The target is a bacterial DUF1492 domain-containing protein.

Target sequence: MEKEILQKYSDAVARIKSLRGTIGKLDGRIAKLEHTDYGFVGDTVTKGKRGRKPLGTAKVTGFPVPEYEETKYQLKLRKEILHRQEEGLLHLTNEVEEYIASVSDIEMQNILTLYYIEDMTWVQVAHRMNELYEKKAYTESSCRQKHDRFIEKT

Starting minibinder: SGYMKLLRYYRVFKLSGTERMYEKFRDLLEFDEEVTGELTDDERAFAERLYRRMKRRIERQRQ

Predicted starting complex, target first:
């Protein structure tokens, strides 16, 4: 249970990052649809007036309404999922904080905090650990290895 | 515990960047008397800096 909380937290973070990526793609698709010039009745300069519909009331003929509506629907669904994932992560963050506080090795406590709570890369963790400890011995690989050994033994 | 609550919302916001998390943080900071009544001057100043950072990120997303 306690050891698995770090994995649950990492999985939740990964799910949110993946979901943010998907939402970004959907937002981009919507923006592209909204800013692309699709054909209108009578919108071709070189062809003259082509439409059989009044220009003042004509729908955008080439606009892909079904795709636009489906994309907006998928965006709404993904945002709702993201909100639920955020609530789950708030809960997990509290549990992770409690787990890390229970770790007796202060060096390890710092590494876990930087990586899991502050969401640092291993390069950033090493840099911060070198700031916290007078000796400049930490590297990306040494911090990752210490973490991996800790997880394997607990 | 009010300060730690603000920090938890900020950490989730760093990851998700949603208006929902920004609004929850704002509501705690501006309107929740239990949270704001127990903040030290330093904690309030820091929380207000985080709030401004969150606001700027949200404004960029709206563009």
């Amino acid at each position: 249970m306690e050891k698995e909380i770090l994995q649950k937290y990492s999985d939740a973070v990964a799910r949110i990052k993946s979901l943010r990526g998907t939402i970004g793609k959907l937002d981009g698709r919507i923006a592209k649809l909204e800013h692309t010039d699709y054909g209108f009745v009578g919108d071709t300069v070189t062809k003259g007036k082509r439409g059989r519909k009044p220009l003042g009331t004509a729908k955008v003929t080439g606009f892909p309404v079904p795709e636009y509506e489906e994309t907006k629907y998928q965006l709404k669904l993904r945002k709702e999922i993201l909100h639920r994932q955020e609530e789950g992560l708030l809960h997990l963050t509290n549990e992770v904080e409690e787990y890390i506080a229970s770790v007796s090795d202060i060096e390890m406590q710092n590494i876990l905090t930087l990586y899991y709570i502050e969401d640092m890369t291993w390069v950033q963790v090493a840099h911060r650990m070198n700031e916290l400890y007078e000796k400049k011995a930490y590297t990306e690989s040494s911090c990752r290895q210490k973490h991996d050994r800790f997880i394997e033994k607990t | 515990s009010g300060y730690m609550k603000l920090l938890r919302y900020y950490r989730v916001f760093k990851l998700s960047g949603t208006e929902r998390m920004y609004e929850k943080f704002r509501d705690l900071l501006e309107f929740d008397e239990e949270v704001t009544g127990e903040l030290t001057d330093d904690e309030r100043a820091f929380a207000e800096r985080l709030y401004r950072r969150m606001k700027r990120r949200i404004e960029r997303q709206r563009q």

All structures and binding outcomes here are predictions, with no experimental measurements behind them.

## Candidate 1: R20A

The R20A variant's affinity is estimated to be lower than that of the starting design. Binder Arg20, on helix 2, rests against target His83 and forms a salt bridge with Glu87. Alanine only grazes this patch, so the lost reach and charge probably account for the drop.

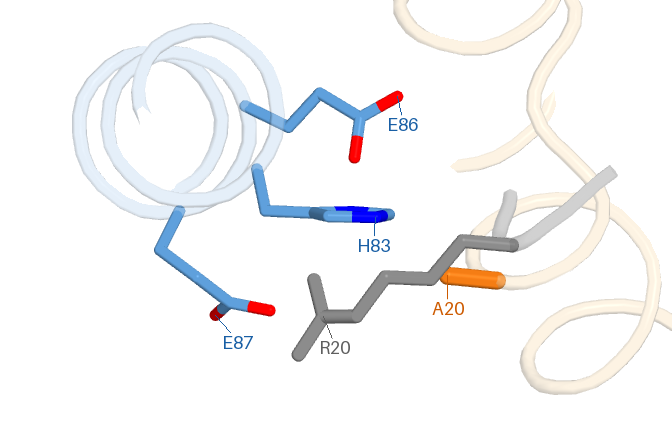
R20A beside target His83, Glu86 and Glu87, with the old side chain gray, the new one orange and target residues blue. The close-ups each come from a single predicted structure, whose polar contacts are dashed; a bond that most other predictions lack is treated as absent in the text.

## Candidate 2: R8V/V12W/M21H

With R8V/V12W/M21H, predicted affinity falls sharply. Binder Arg8 normally bonds to target Asn94 and Glu97, while Val12 and Met21 cover target Leu90. The variant cannot be placed reliably; lost polar bonds or crowding by tryptophan could each contribute.

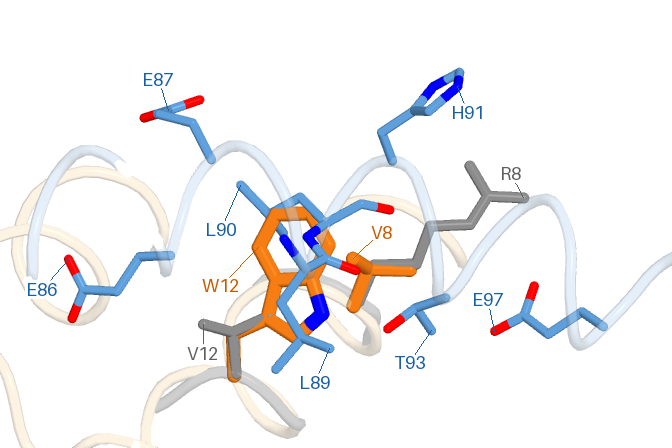
V12W and R8V overlaid on the earlier pose, near target Glu86, Leu89, Leu90 and Glu97.

## Candidate 3: K14T/L15M

Modelled engagement wanes with K14T/L15M. Binder Leu15, on helix 1, lies against target Val13, Ile16 and Lys17; methionine keeps Val13 but shifts toward Leu89 and Asp119. Binder position 14 is marginal either way, which casts suspicion on methionine without isolating it.

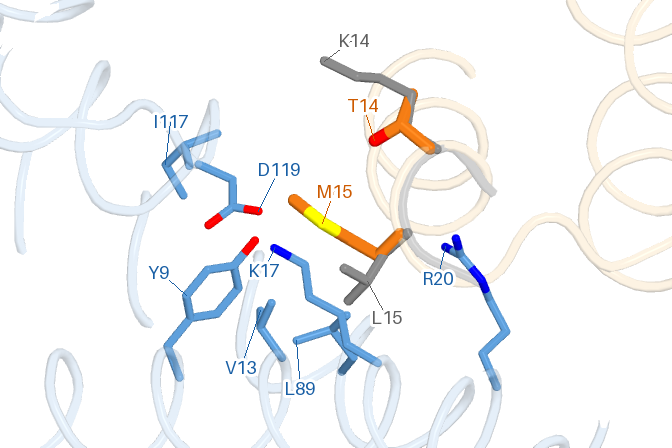
L15M and K14T near target Val13, Lys17, Arg20, Leu89 and Asp119.

## Candidate 4: R20K/M21F

R20K/M21F is predicted to make the binder bind worse. Lysine keeps the salt bridge to target Glu87, and phenylalanine, like methionine, covers target Glu86 and Leu90. Binder Thr18 leaves target Leu82, but polar bonds appear elsewhere, so the contacts offer no clear explanation.

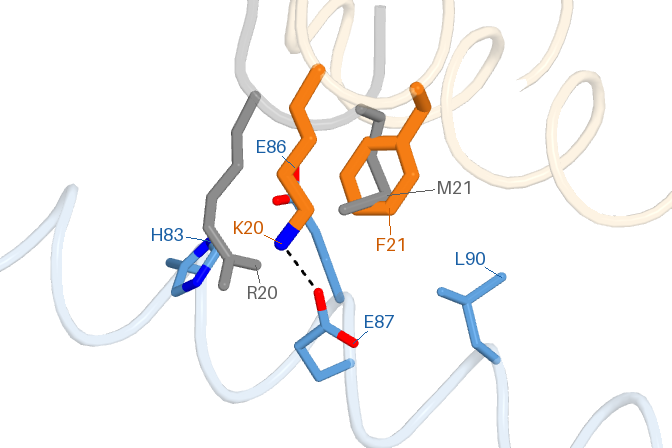
R20K and M21F with target His83, Glu86, Glu87 and Leu90.

## Candidate 5: R11I

As I read the prediction, R11I is a large loss for binding. Binder Arg11 pairs with target Glu97 and leans on Ile117. Isoleucine is shorter, branched and unable to form a salt bridge, which may be why no dependable complex emerges.

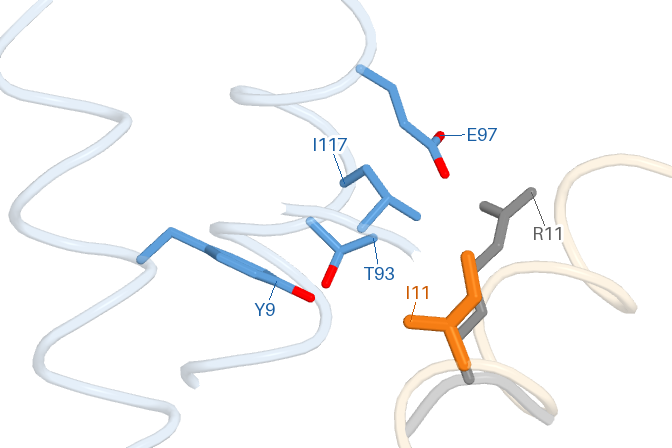
R11I near target Tyr9, Thr93, Glu97 and Ile117.

## Candidate 6: V12T/R20Q

Following V12T/R20Q, the target is expected to be bound far worse, with the binding mode left uncertain. Threonine adds a hydroxyl where binder Val12 meets target Leu89 and Leu90, and glutamine removes the charge facing target Glu87. Either could be costly.

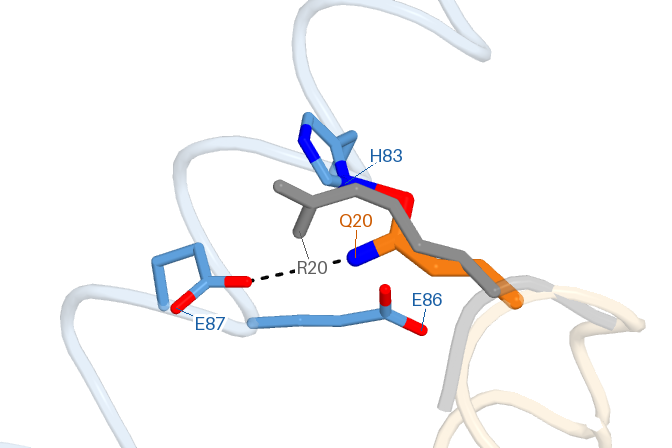
R20Q beside target His83, Glu86 and Glu87.

## Candidate 7: S16Y

The S16Y variant's estimated affinity is far below the starting design's. Binder Ser16 sits close against target Glu86 and hydrogen-bonds to it. The variant has no trustworthy placement, and I suspect there is simply no room for a ring.

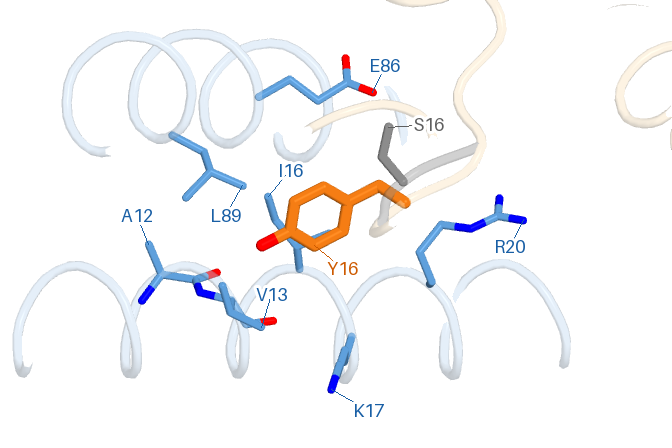
S16Y overlaid on the earlier pose, near target Ile16, Arg20, Glu86 and Leu89.

## Candidate 8: L15I

With L15I, predicted affinity rises, and this becomes the current lead. Isoleucine keeps target Val13 and Ile16, trades Lys17 for Leu89 and Asp119, and hydrogen-bonds through its backbone to target Arg20. Methionine made similar contacts but lost Ile16, so a compact, branched shape may fit this hydrophobic patch best.

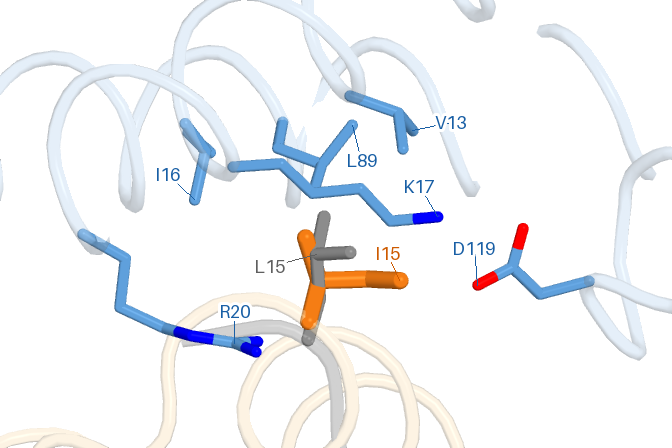
L15I among target Val13, Ile16, Lys17, Arg20, Leu89 and Asp119.

## Candidate 9: M21E

Modelled engagement weakens greatly with M21E, and no credible arrangement is found. Binder Met21 lies against target Glu86, so glutamate would put negative charge beside negative charge while removing nonpolar surface.

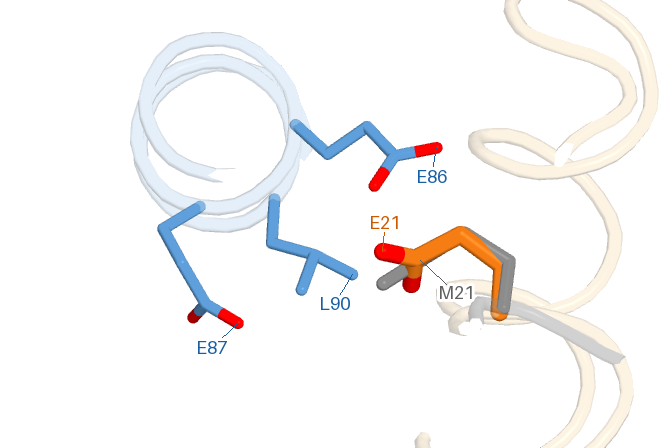
M21E overlaid on the earlier pose, near target Glu86, Glu87 and Leu90.

## Candidate 10: Y9I/R20D/R57Y

Y9I/R20D/R57Y is predicted to bind worse than the current lead. Binder Ile9 keeps target Leu90, Tyr57 hydrogen-bonds to target Arg20, and binder Lys24 reaches target Glu87 and Leu90. Binder Asp20, however, gives up arginine's salt bridges to target Glu86 and Glu87 and sits near Glu86's like charge, making it the likeliest liability.

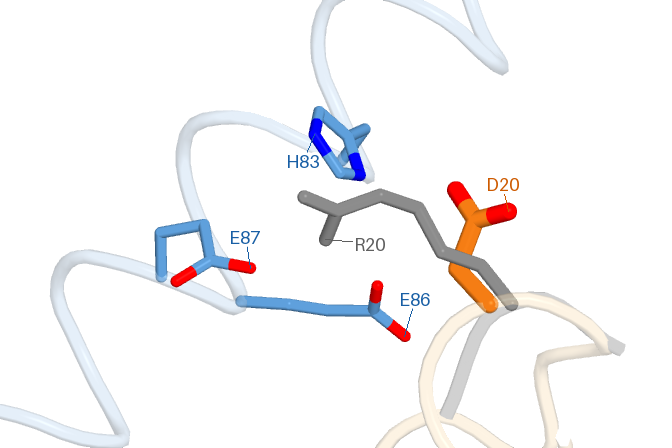
R20D beside target His83, Glu86 and Glu87.

## Candidate 11: R20Y/F46Y

I read R20Y/F46Y as a predicted gain, and both substitutions enter the current lead. Binder Tyr20 lies across target His83 and Glu87, replacing the salt bridges with a hydrogen bond to Glu87. Position 46, on binder helix 4, makes no lasting target contact, so Tyr20 is the more plausible source, though not isolated here.

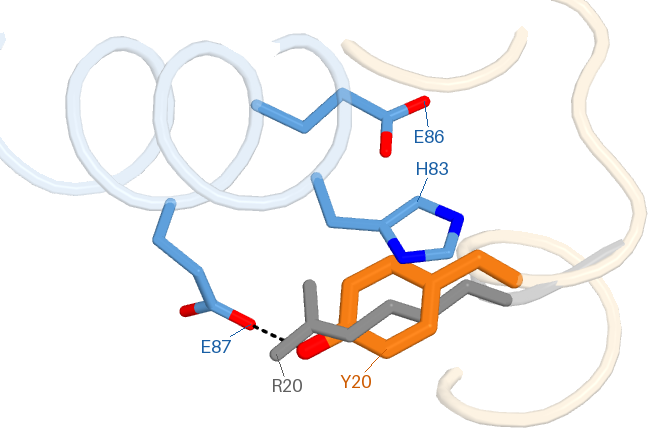
R20Y beside target His83, Glu86 and Glu87.

## Candidate 12: I15A/Y20A/M21A

After I15A/Y20A/M21A, weaker binding is expected. Binder position 15 loses target Val13, position 20 lets go altogether, and position 21 loses target Leu90. Fresh contacts from binder Tyr3 and Met4 apparently cannot replace that much surface.

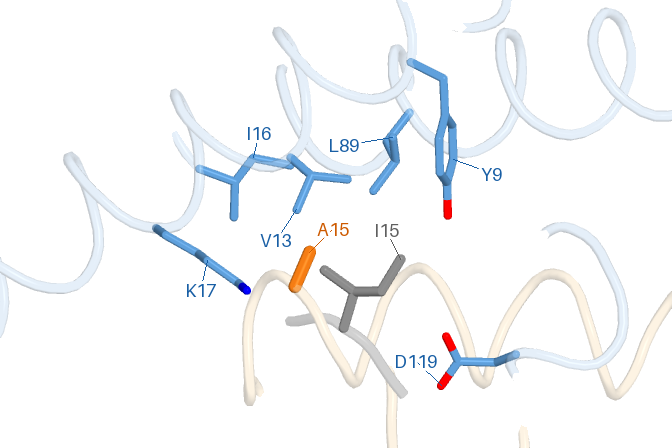
I15A near target Val13, Ile16, Lys17 and Leu89.

## Candidate 13: M4R

The M4R variant's estimated affinity is close to that of the current lead, which stays. Binder Met4 only brushes target Glu97, whereas arginine forms a salt bridge with it. At the interface's edge, water may compete away most of the benefit.

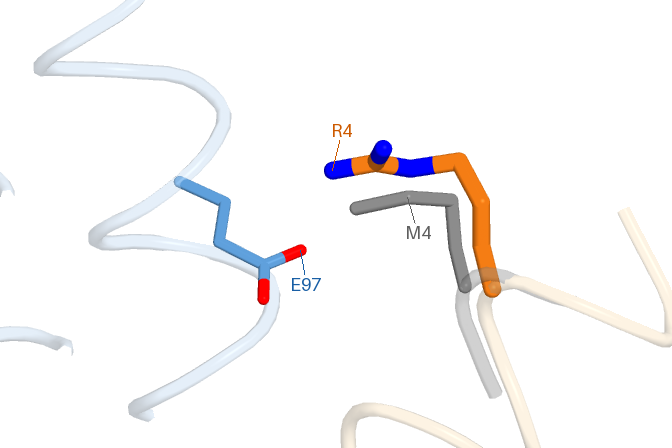
M4R beside target Glu97.

## Candidate 14: M4R/T18S/A47V

With M4R/T18S/A47V, predicted affinity holds steady, and none is kept. This time binder Arg4 merely skims target Glu97, and Val47 stays off the interface. In the binder's loop, Ser18 retains threonine's hydrogen bond to target Glu86 but loses Leu82, suggesting that contact is dispensable.

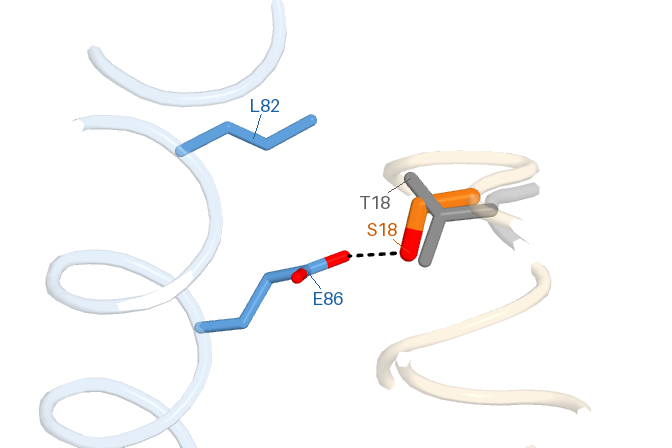
T18S with target Leu82 and Glu86.

## Candidate 15: R11E

Modelled engagement declines with R11E. In the current lead, binder Arg11 pairs with target Glu118; glutamate still touches Ile117 but loses the salt bridge. Together with R11I, this argues for a long, positive side chain, although the contacts do not explain why isoleucine's penalty was larger.

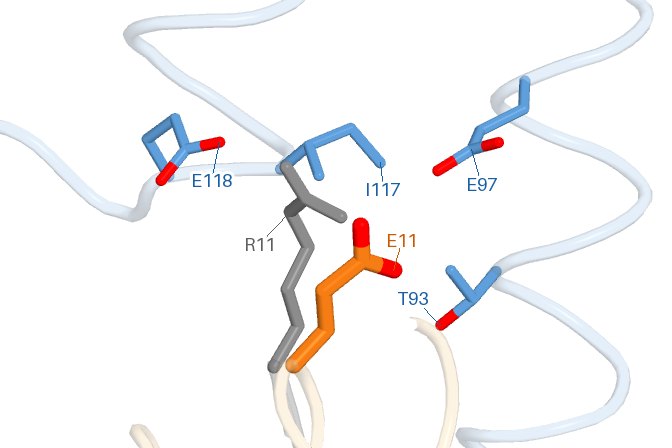
R11E near target Glu97, Ile117 and Glu118.

## Candidate 16: Y20Q

Y20Q is predicted to weaken binding. Glutamine touches and hydrogen-bonds to target His83 but no longer reaches Glu87. This single substitution supports a role for binder Tyr20, probably because it spans both residues.

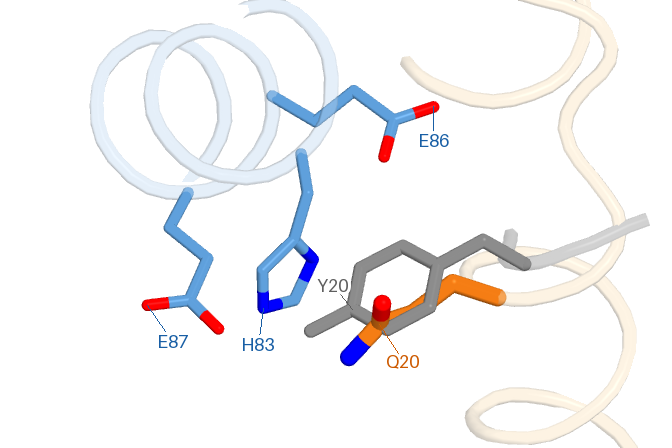
Y20Q beside target His83, Glu86 and Glu87.

## Candidate 17: Y9I/T18G/R57Q

Y9I/T18G/R57Q is, by prediction, a gain, and all three join the current lead. Binder Ile9 keeps target Leu90, while Gly18 gives up the hydrogen bond to target Glu86. Gln57 removes a positive charge near target Arg20, plausibly easing repulsion. Binder Lys24 again engages target Glu87 and Leu90, as in the earlier Y9I variant, perhaps because isoleucine leaves it room. No substitution can be credited alone.

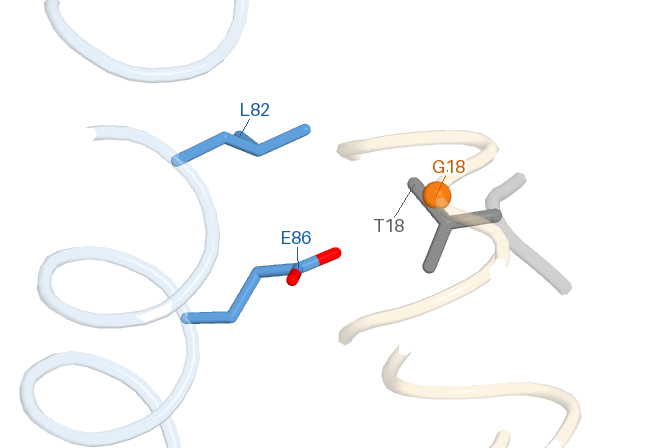
T18G with target Leu82 and Glu86.

## Candidate 18: R11A/K24E/Q57R

Following R11A/K24E/Q57R, the target is expected to be bound far worse, and the complex is poorly defined. These substitutions remove the salt-bridge partner of target Glu118, turn an acid toward Glu87 and restore positive charge near target Arg20. All look electrostatically unfavorable, but their shares are unknown.

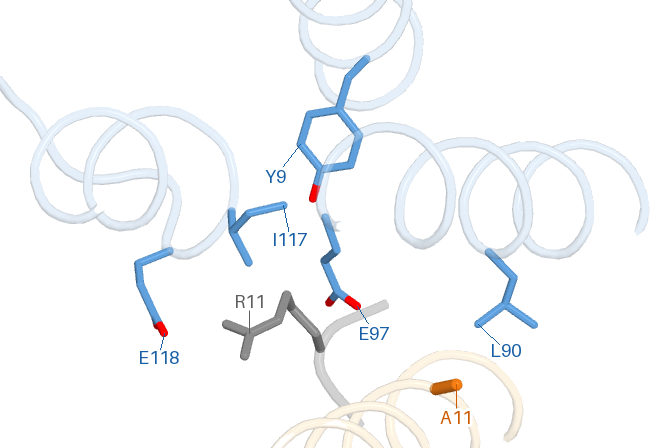
R11A overlaid on the earlier pose, near target Glu97, Ile117 and Glu118.

## Candidate 19: V12E/G18H

The V12E/G18H variant's estimated affinity is far below the current lead's, with no convincing binding mode. Binder Glu12 would press a charge against target Leu89, Leu90 and the acidic Glu86. Histidine could also strain or crowd the binder's loop.

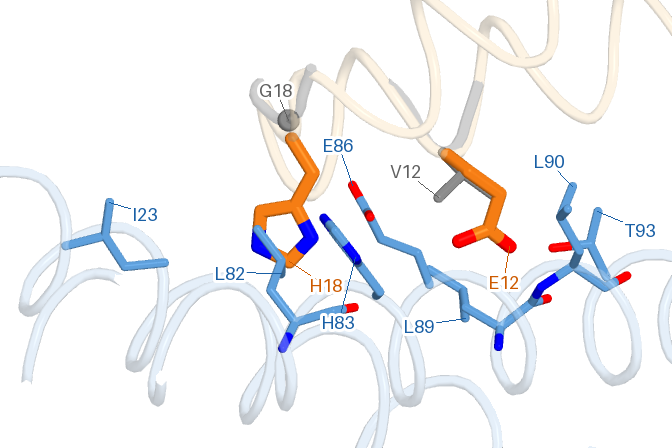
V12E and G18H overlaid on the earlier pose, near target Leu82, Glu86, Leu89 and Leu90.

## What this target wants

The best design is candidate 17, carrying Y9I/L15I/T18G/R20Y/F46Y/R57Q. It is predicted to bind far better than the start, with a confidently modelled interface.

Final minibinder: SGYMKLLRIYRVFKISGGEYMYEKFRDLLEFDEEVTGELTDDERAYAERLYRRMKRQIERQRQ

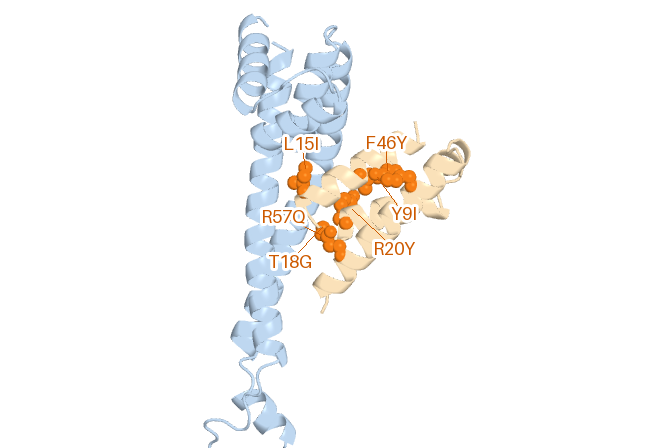
The final complex, with the target pale blue, the binder pale orange and side chains that differ from the start as orange spheres.

The predictions favor a hydrophobic center: binder Ile15 against target Val13 and Ile16, and binder Ile9, Val12 and Met21 around target Leu90. Val12 looks worth preserving, though it was only ever changed alongside other residues.

Around that center, they favor positive side chains facing the target's acids: binder Arg8 at Glu97, Arg11 at Glu118 and Lys24 at Glu87. Binder position 20 does best as tyrosine, spanning target His83 and Glu87, and position 16 suits a small hydrogen-bonding residue beside target Glu86. Binder positions 14 to 16 also make backbone hydrogen bonds with target Arg20, near which a neutral binder residue 57 may help.

The predictions discourage acids at binder positions 11 and 21, and probably at 12, 20 and 24, as well as bulk at 16 and trimming the main contact residues to alanine. An extra salt bridge from binder position 4 brings no computed advantage.